A phenylalanine sits on a strand at this site on a DUF6894 domain-containing protein from Alphaproteobacteria, touched by both the heavy chain (HC) and light chain (LC) of an antibody Fv.

Target: MPKYFIDVAEGTHFIEDEVGTILPDRESGRQVALQSLSDMIKEDLPTGENQTFIATVRDEQGEESYCAKITLSARSSTPLA

Starting design: VH: EVQLQQSGPELVKPGASVKMSCKASGYTFDFINMHWVKQKPGQGLEWIGYIDPDNGNTKYNEKFKGKATLTSDKSSSTAYMELSSLTSEDSAVYYCAREYAKLYWGQGTLVTVSA VL: DIVMTQSPATLSVTPGDRVSLSCRASQSVEDYLHWYRQKSHESPRLLIKYGTSLASGIPSRFSGSGSGSDFTLSINSVEPEDVGVYYCQNNYQDRYTFGSGTKLEIK

Here is the predicted structure of the unmutated complex.
């Protein structure tokens, strides 16, 4: 079964997956990438008004087959006194 | 595999403008910022700015505001940089470089400004 | 802007020497400090990411240490192929600056 690597980024912080995960197909890699993004946001609440989260699926040859991006844009509705 | 292919060398006159390209392949172009870096002959690296190809937003080193203009085209997976009002100080190699995941660099575009 | 100061400007060594290259930031960049080597007529190549982490495919003779504002790149046994210019670069808080570079030469 193929091995896939799920790299993740939060803002300017990048984490390369050096271990990898054995998964049956590319669709499984896509699902793991989306789950990783969801977990990152749930566990580590964004602290800024604008933030970007990215997950990338790579195979053993280094080919990137999927990339997912979540962008947070937030602002106060009223000025703080 | 991820590749950044830059346009060929340019010989231009002072006062003119030049537009160079960086064609990306092997990844999702519009989700990852593209950076540009200047290197004068025999000198160090200088960050120019980046473009977010997803929405066209840019951030510039203050030194290059008004000198460099960054654009991109999602449909061709190509980033562009235009340099205006060229002087001899603009003679350099210009690199594009992908942010995140793996730090990929283009091969560089040589710009020579000569009267 | 965050100024990155590298020292020495030039380092002349004999193969097999252990060398250390210094990079000092004008304010803390936490661990958002990266090291590149540029060989003549080539694009820069990432060596060390986030102060201490060896980039994929880079020989184990390279190592990085430090955090905050004071960082060191070490080569424990210099080889002739290590000739080039070494740059530190920060990406702290969406800010991007390179150091002035350290040229590594063989005597």
């Amino acid at each position: 079964m193929p091995k896939y690597f799920i790299d993740v980024a939060e803002g300017t912080h990048f984490i390369e997956d050096e271990v990898g995960t054995i998964l049956p197909d590319r669709e499984s890699g896509r699902q793991v990438a989306l789950q990783s993004l969801s977990d990152m946001i749930k566990e580590d609440l964004p602290t800024g008004e604008n933030q970007t989260f990215i997950a990338t699926v790579r195979d053993e040859q280094g080919e990137e087959s999927y990339c997912a991006k979540i962008t947070l844009s937030a602002r106060s509705s009223t000025p703080l006194a | 595999e991820v590749q950044l292919q830059q346009s060929g060398p340019e010989l231009v006159k002072p006062g003119a403008s030049v537009k160079m390209s960086c064609k990306a392949s092997g990844y999702t172009f519009d989700f990852i910022n593209m950076h540009w870096v200047k290197q004068k002959p025999g000198q160090g690296l200088e960050w120019i700015g980046y473009i977010d190809p997803d929405n066209g937003n840019t951030k510039y080193n203050e030194k290059f505001k008004g000198k460099a203009t960054l654009t991109s085209d999602k449909s061709s997976s190509t980033a562009y940089m235009e340099l205006s009002s060229l002087t001899s100080e603009d003679s350099a190699v210009y690199y594009c470089a992908r942010e995140y995941a793996k730090l990929y660099w283009g091969q560089g575009t040589l710009v020579t400004v000569s009267a | 802007d965050i100024v990155m100061t590298q020292s020495p400007a030039t380092l002349s060594v004999t193969p097999g020497d252990r060398v250390s290259l210094s990079c000092r930031a004008s304010q803390s960049v936490e661990d958002y400090l990266h090291w590149y080597r540029q060989k003549s007529h080539e694009s820069p190549r990432l060596l060390i990411k986030y102060g201490t982490s060896l980039a994929s495919g880079i020989p184990s003779r390279f190592s990085g240490s430090g955090s905050g504002s004071d960082f060191t790149l070490s080569i424990n046994s210099v080889e002739p192929e290590d000739v080039g210019v070494y740059y530190c670069q920060n990406n702290y808080q969406d800010r991007y600056t390179f150091g002035s570079g350290t040229k590594l030469e063989i005597k």

All structures and binding effects here are computed predictions, not laboratory measurements. Numbering runs sequentially along each chain rather than by an antibody scheme. Residues without HC or LC, like that phenylalanine, F14, are the target's.

## Round 1

Q: HC F31, in CDR-H1, rests against C67, A68 and K69. What does HC F31E do?

A: It ranks far worse, with no reliable pose. Glutamate probably cannot replace the ring's nonpolar contact, even beside a lysine.

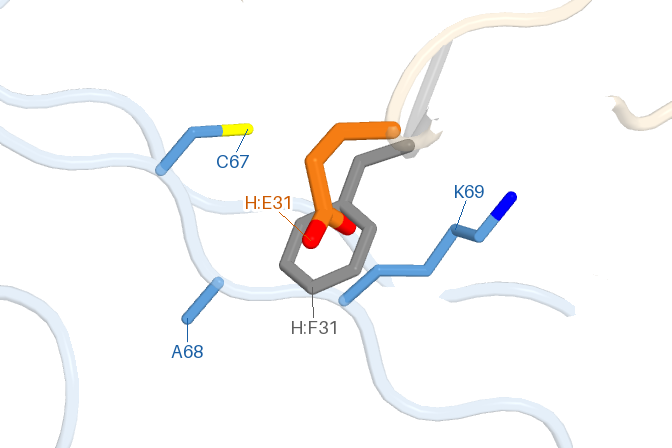
HC F31E near C67, A68 and K69, with the old side chain gray, the new orange and target residues blue. Dashes in these pictures mark polar contacts in a single prediction; the discussion ignores those that don't recur across predictions.

## Round 2

Q: LC Y32, in CDR-L1, lies against H13. How does LC Y32F fare?

A: It is predicted to be tolerated, but is not kept. The H13 contact persists, suggesting the ring suffices, although LC N91 loses its hydrogen bond to the T12 backbone.

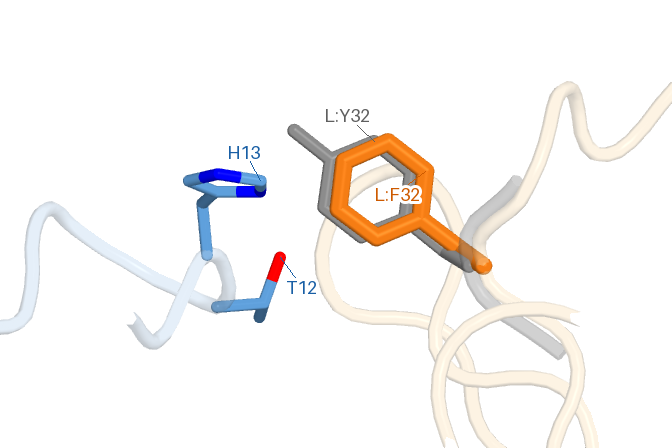
LC Y32F beside T12 and H13.

## Round 3

Q: HC R98, in CDR-H3, forms a salt bridge with E64. What follows from HC R98V?

A: A large predicted loss follows, and the antibody cannot be placed confidently. Short, neutral valine cannot make that bridge, a likely cause.

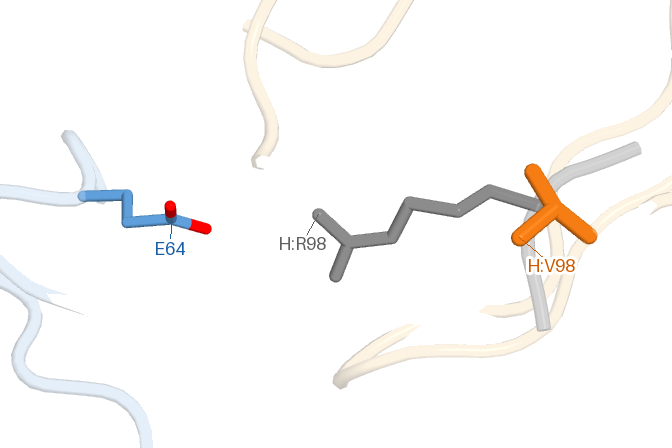
HC R98V with E64.

## Round 4

Q: HC G26 (CDR-H1) grazes E64, and HC A101 (CDR-H3) touches F14. LC Y50 (CDR-L2) contacts H13 and F14 and hydrogen-bonds to the T12 and F14 backbones. What about HC G26K + HC A101P + LC Y50F?

A: Predicted affinity rises sharply, and this becomes the working design. HC K26 meets E63 and bonds backbone to backbone with E64, as HC E1 and HC V2 now do with Q61 and G62. HC P101 settles against D7, V8, I54 and T56. LC F50 keeps the ring contacts without the hydrogen bonds.

New backbone pairing and proline's rigid fit may outweigh the losses, which include the HC D54 bridge to K69 and the HC Y100 bond to G11. No substitution earns the credit alone.

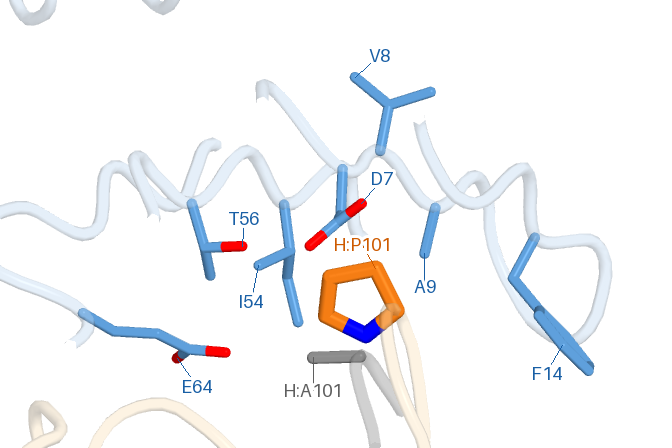
HC A101P among D7, V8, F14, I54 and T56.

## Round 5

Q: LC S56, in CDR-L2, only skims E16 and E18. Does LC S56T change the ranking?

A: It ranks about the same and is set aside. Threonine hydrogen-bonds to E16, perhaps merely replacing a bond to water.

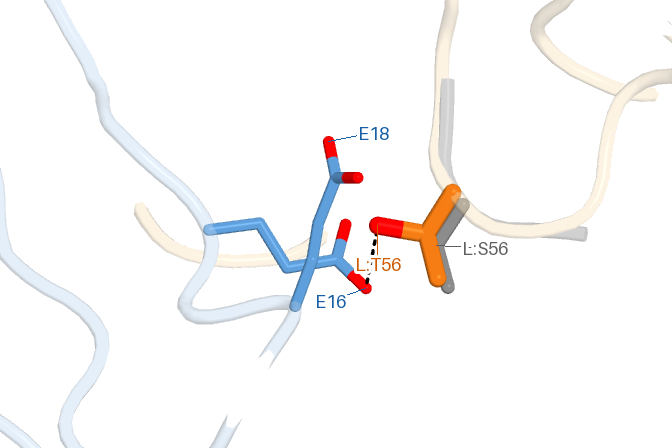
LC S56T beside E16 and E18.

## Round 6

Q: HC I32 (CDR-H1) brushes I54, T56 and C67, LC S56 skims E16 and E18, and LC Y96 (CDR-L3) grazes T12. How does HC I32N + LC S56A + LC Y96R compare?

A: It ranks worse. LC A56 contacts E18 and HC Y100 gains A9 and I54, while HC N32 and LC R96 remain marginal. Polar asparagine near nonpolar I54 may be costly, but the contacts give no clear explanation.

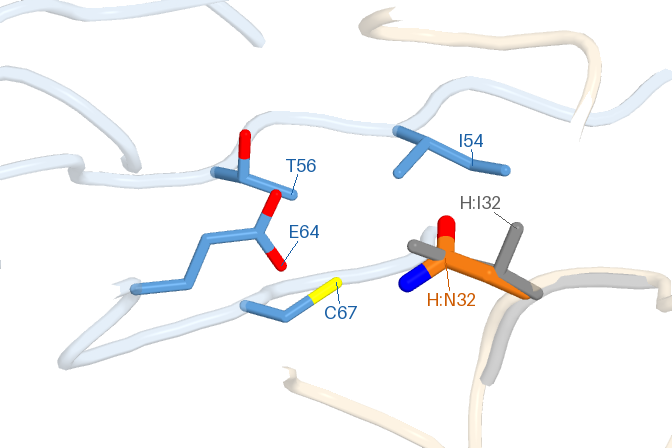
HC I32N near I54, T56 and C67.

## Round 7

Q: HC T28, in CDR-H1, leans on C67. What happens with HC T28Y?

A: Predicted affinity falls. Tyrosine covers S65, Y66 and C67 and hydrogen-bonds to the S65 backbone, so the contacts do not explain the loss.

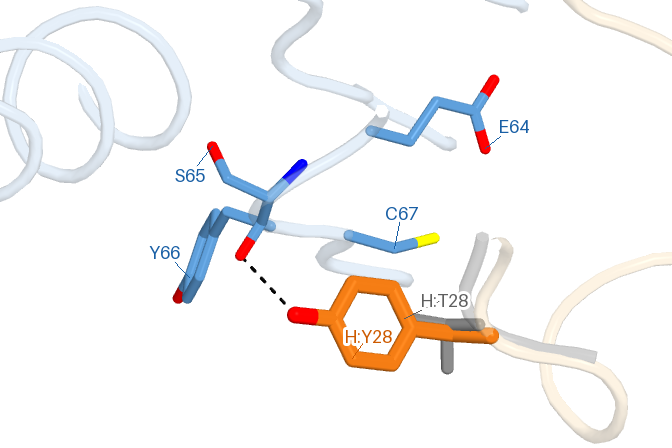
HC T28Y alongside S65, Y66 and C67.

## Round 8

Q: HC K26 engages E63 and E64. In CDR-H3, HC K102 bridges to E16 beside like-charged R58, and HC L103 touches F14. What does HC K26G + HC K102E + HC L103V do?

A: The ranking holds level, and the working design stays. The backbone bonds to Q61, G62 and E64 disappear, HC E102 faces like-charged E16, and HC V103 makes no steady contact. Possibly in compensation, HC D54 regains K69, HC I32 meets I54 and HC E99 meets F14.

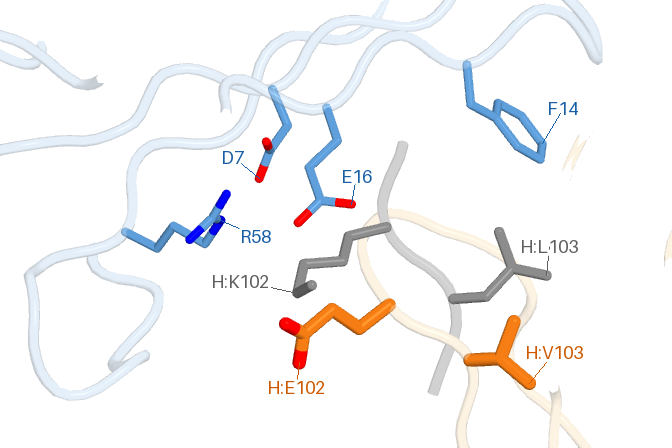
HC K102E + HC L103V near F14, E16 and R58.

## Round 9

Q: HC P101 contacts D7, V8, I54 and T56, LC Y32 touches T12 and H13, and LC S56 skims E16 and E18. What about HC P101V + LC Y32W + LC S56G?

A: The set is predicted to be severely damaging and yields no dependable pose. Losing proline's constraint or crowding the site with tryptophan could be responsible, but the effects cannot be separated.

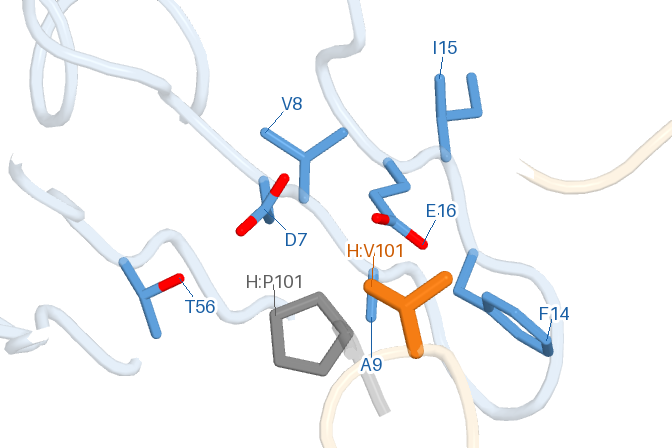
HC P101V laid onto the earlier design's pose, near D7, V8, F14 and T56.

## Round 10

Q: HC K26 engages E63 and E64, HC Y100 (CDR-H3) touches T12 and F14, and HC K102 meets E16 and R58. How does HC K26R + HC Y100F + HC K102R fare?

A: Predicted affinity is essentially unchanged, and nothing carries forward. HC R26 adds a salt bridge to E63, HC F100 adds contact with A9, and both HC R102 and LC K49 bridge to E16. Each substitution conserves charge or a ring, which probably explains the tie.

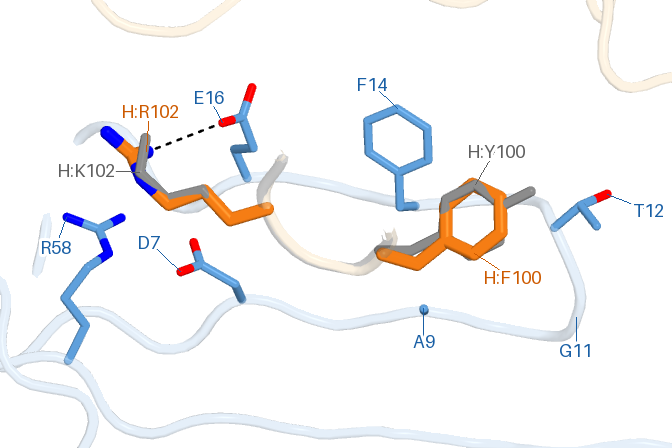
HC K102R + HC Y100F with A9, T12, F14, E16 and R58.

## Round 11

Q: HC Y100 rests on T12 and F14. What does HC Y100V bring?

A: It brings a predicted gain and joins the working design. Valine contacts A9 and F14. Elsewhere, HC I32 meets I54, HC K102 meets D7 and LC S56 meets E18, while LC Y32 leaves T12 and LC K49 leaves F14. A compact nonpolar side chain may let the loops seat better than a ring does.

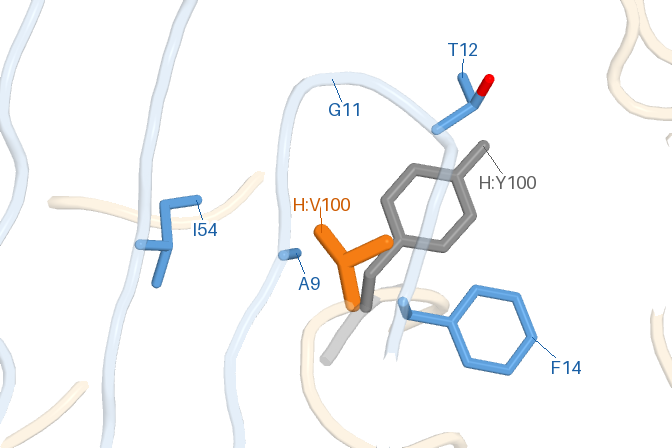
HC Y100V among A9, T12, F14 and I54.

## Round 12

Q: HC D54 (CDR-H2) bridges to K69, HC R98 bridges to E64, and HC Y104 (CDR-H3) brushes R58 and E64. Where does HC D54Y + HC R98W + HC Y104P rank?

A: It ranks far worse, without a trustworthy pose. Removing both bridging charges is a plausible cause, echoing round 3, though proline might also distort the loop.

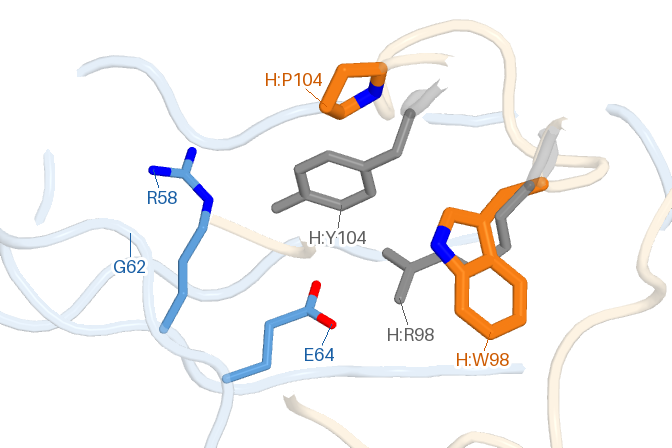
HC Y104P + HC R98W laid onto the earlier design's pose, near R58, G62 and E64.

## Round 13

Q: HC F31 contacts C67 and K69, with a backbone hydrogen bond to the latter. LC S56 touches E18, and LC N91 (CDR-L3) hydrogen-bonds to T12. What follows from HC F31D + LC S56N + LC N91Q?

A: Predicted affinity falls steeply, and no pose is convincing. As in round 1, an acid replaces HC F31, making it the main suspect, though the LC substitutions may contribute.

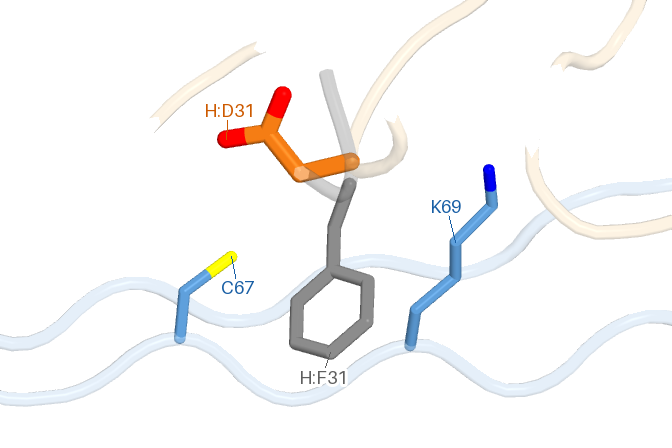
HC F31D beside C67 and K69.

## Round 14

Q: HC F31 touches C67 and K69, HC I32 touches I54 and C67, and HC P101 contacts D7, V8, I54 and T56. What about HC F31Y + HC I32F + HC P101G?

A: The predicted loss is large, and placement becomes uncertain. Added bulk near C67 or glycine's flexibility could each explain it.

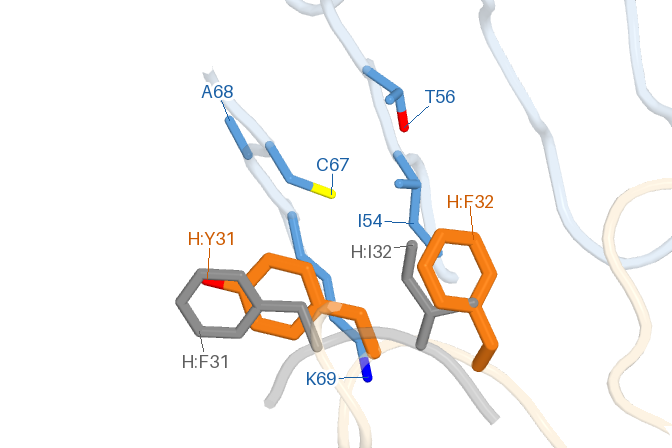
HC F31Y + HC I32F near I54, C67 and K69.

## Round 15

Q: HC D54 pairs with K69. How does HC D54E compare?

A: It is predicted to be advantageous and enters the working design. The salt bridge persists, while HC I32 loses I54 and HC K102 loses D7. Glutamate's extra reach may ease the bridge's geometry, though the contacts alone do not show why it wins.

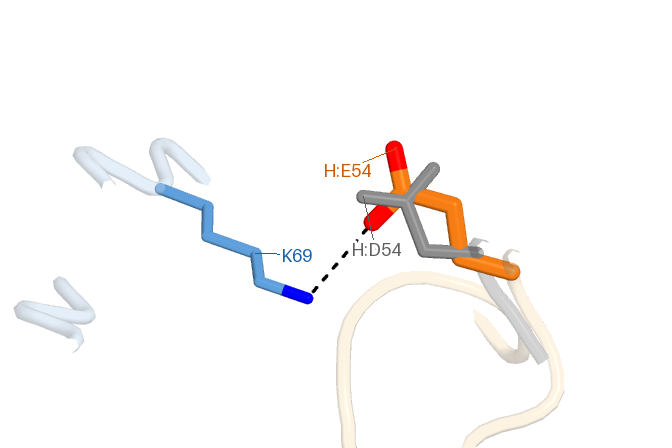
HC D54E with K69.

## Round 16

Q: HC V100 touches A9 and F14, HC P101 contacts D7, V8, I54 and T56, and LC F50 meets H13 and F14. What does HC V100Y + HC P101L + LC F50Y do?

A: It ranks far worse. HC Y100 adds I54 and LC Y50 recovers its hydrogen bonds, but HC L101 touches only F14, as alanine does at the start. Backbone bonds to G62 and K69 vanish. Undoing round 11 probably costs something, and losing proline's contacts may add to it.

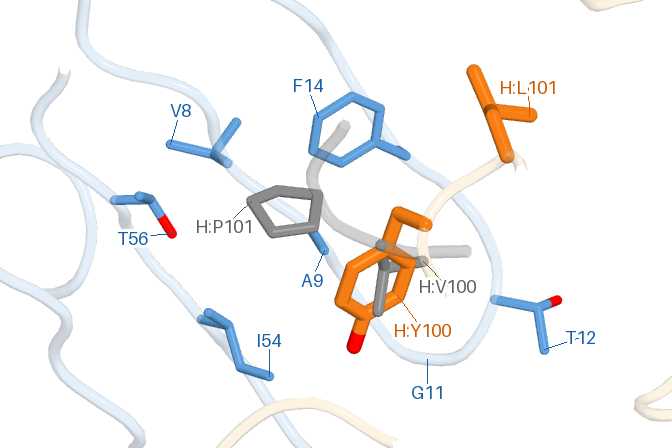
HC V100Y + HC P101L among V8, A9, F14, I54 and T56.

## The final design

The best design comes from round 15 and ranks far better than the start, with a confidently predicted interface. It carries HC G26K + HC D54E + HC Y100V + HC A101P + LC Y50F.

Final design: VH: EVQLQQSGPELVKPGASVKMSCKASKYTFDFINMHWVKQKPGQGLEWIGYIDPENGNTKYNEKFKGKATLTSDKSSSTAYMELSSLTSEDSAVYYCAREVPKLYWGQGTLVTVSA VL: DIVMTQSPATLSVTPGDRVSLSCRASQSVEDYLHWYRQKSHESPRLLIKFGTSLASGIPSRFSGSGSGSDFTLSINSVEPEDVGVYYCQNNYQDRYTFGSGTKLEIK

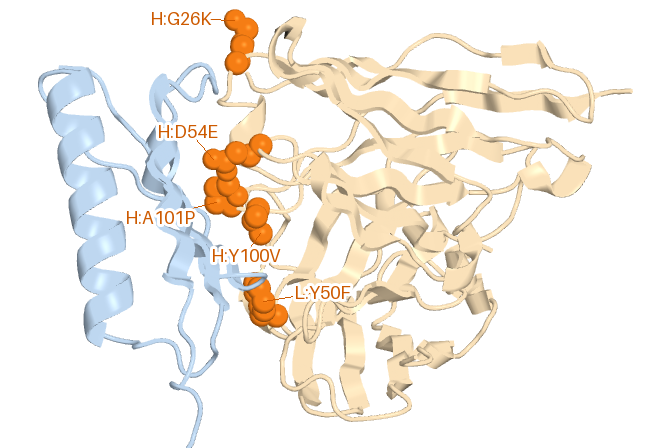
The final complex, with the target pale blue, the binder pale orange and side chains that differ from the start as orange spheres.

The predictions favor nonpolar contact around F14 and C67, flanked by complementary charges. Single substitutions support phenylalanine at HC 31 against C67 and K69, arginine at HC 98 for E64, compact valine at HC 100 against A9 and F14, and glutamate at HC 54 for K69. Proline at HC 101 and phenylalanine at LC 50 are favored too, though only on evidence from combinations. LC 32 accepts tyrosine or phenylalanine against H13, and HC 26 and HC 102 appear adaptable.

The predictions argue against acids at HC 31, removing the charge at HC 98, tyrosine at HC 28 and, less certainly, replacing HC P101. Extra contacts alone do not promise a predicted gain.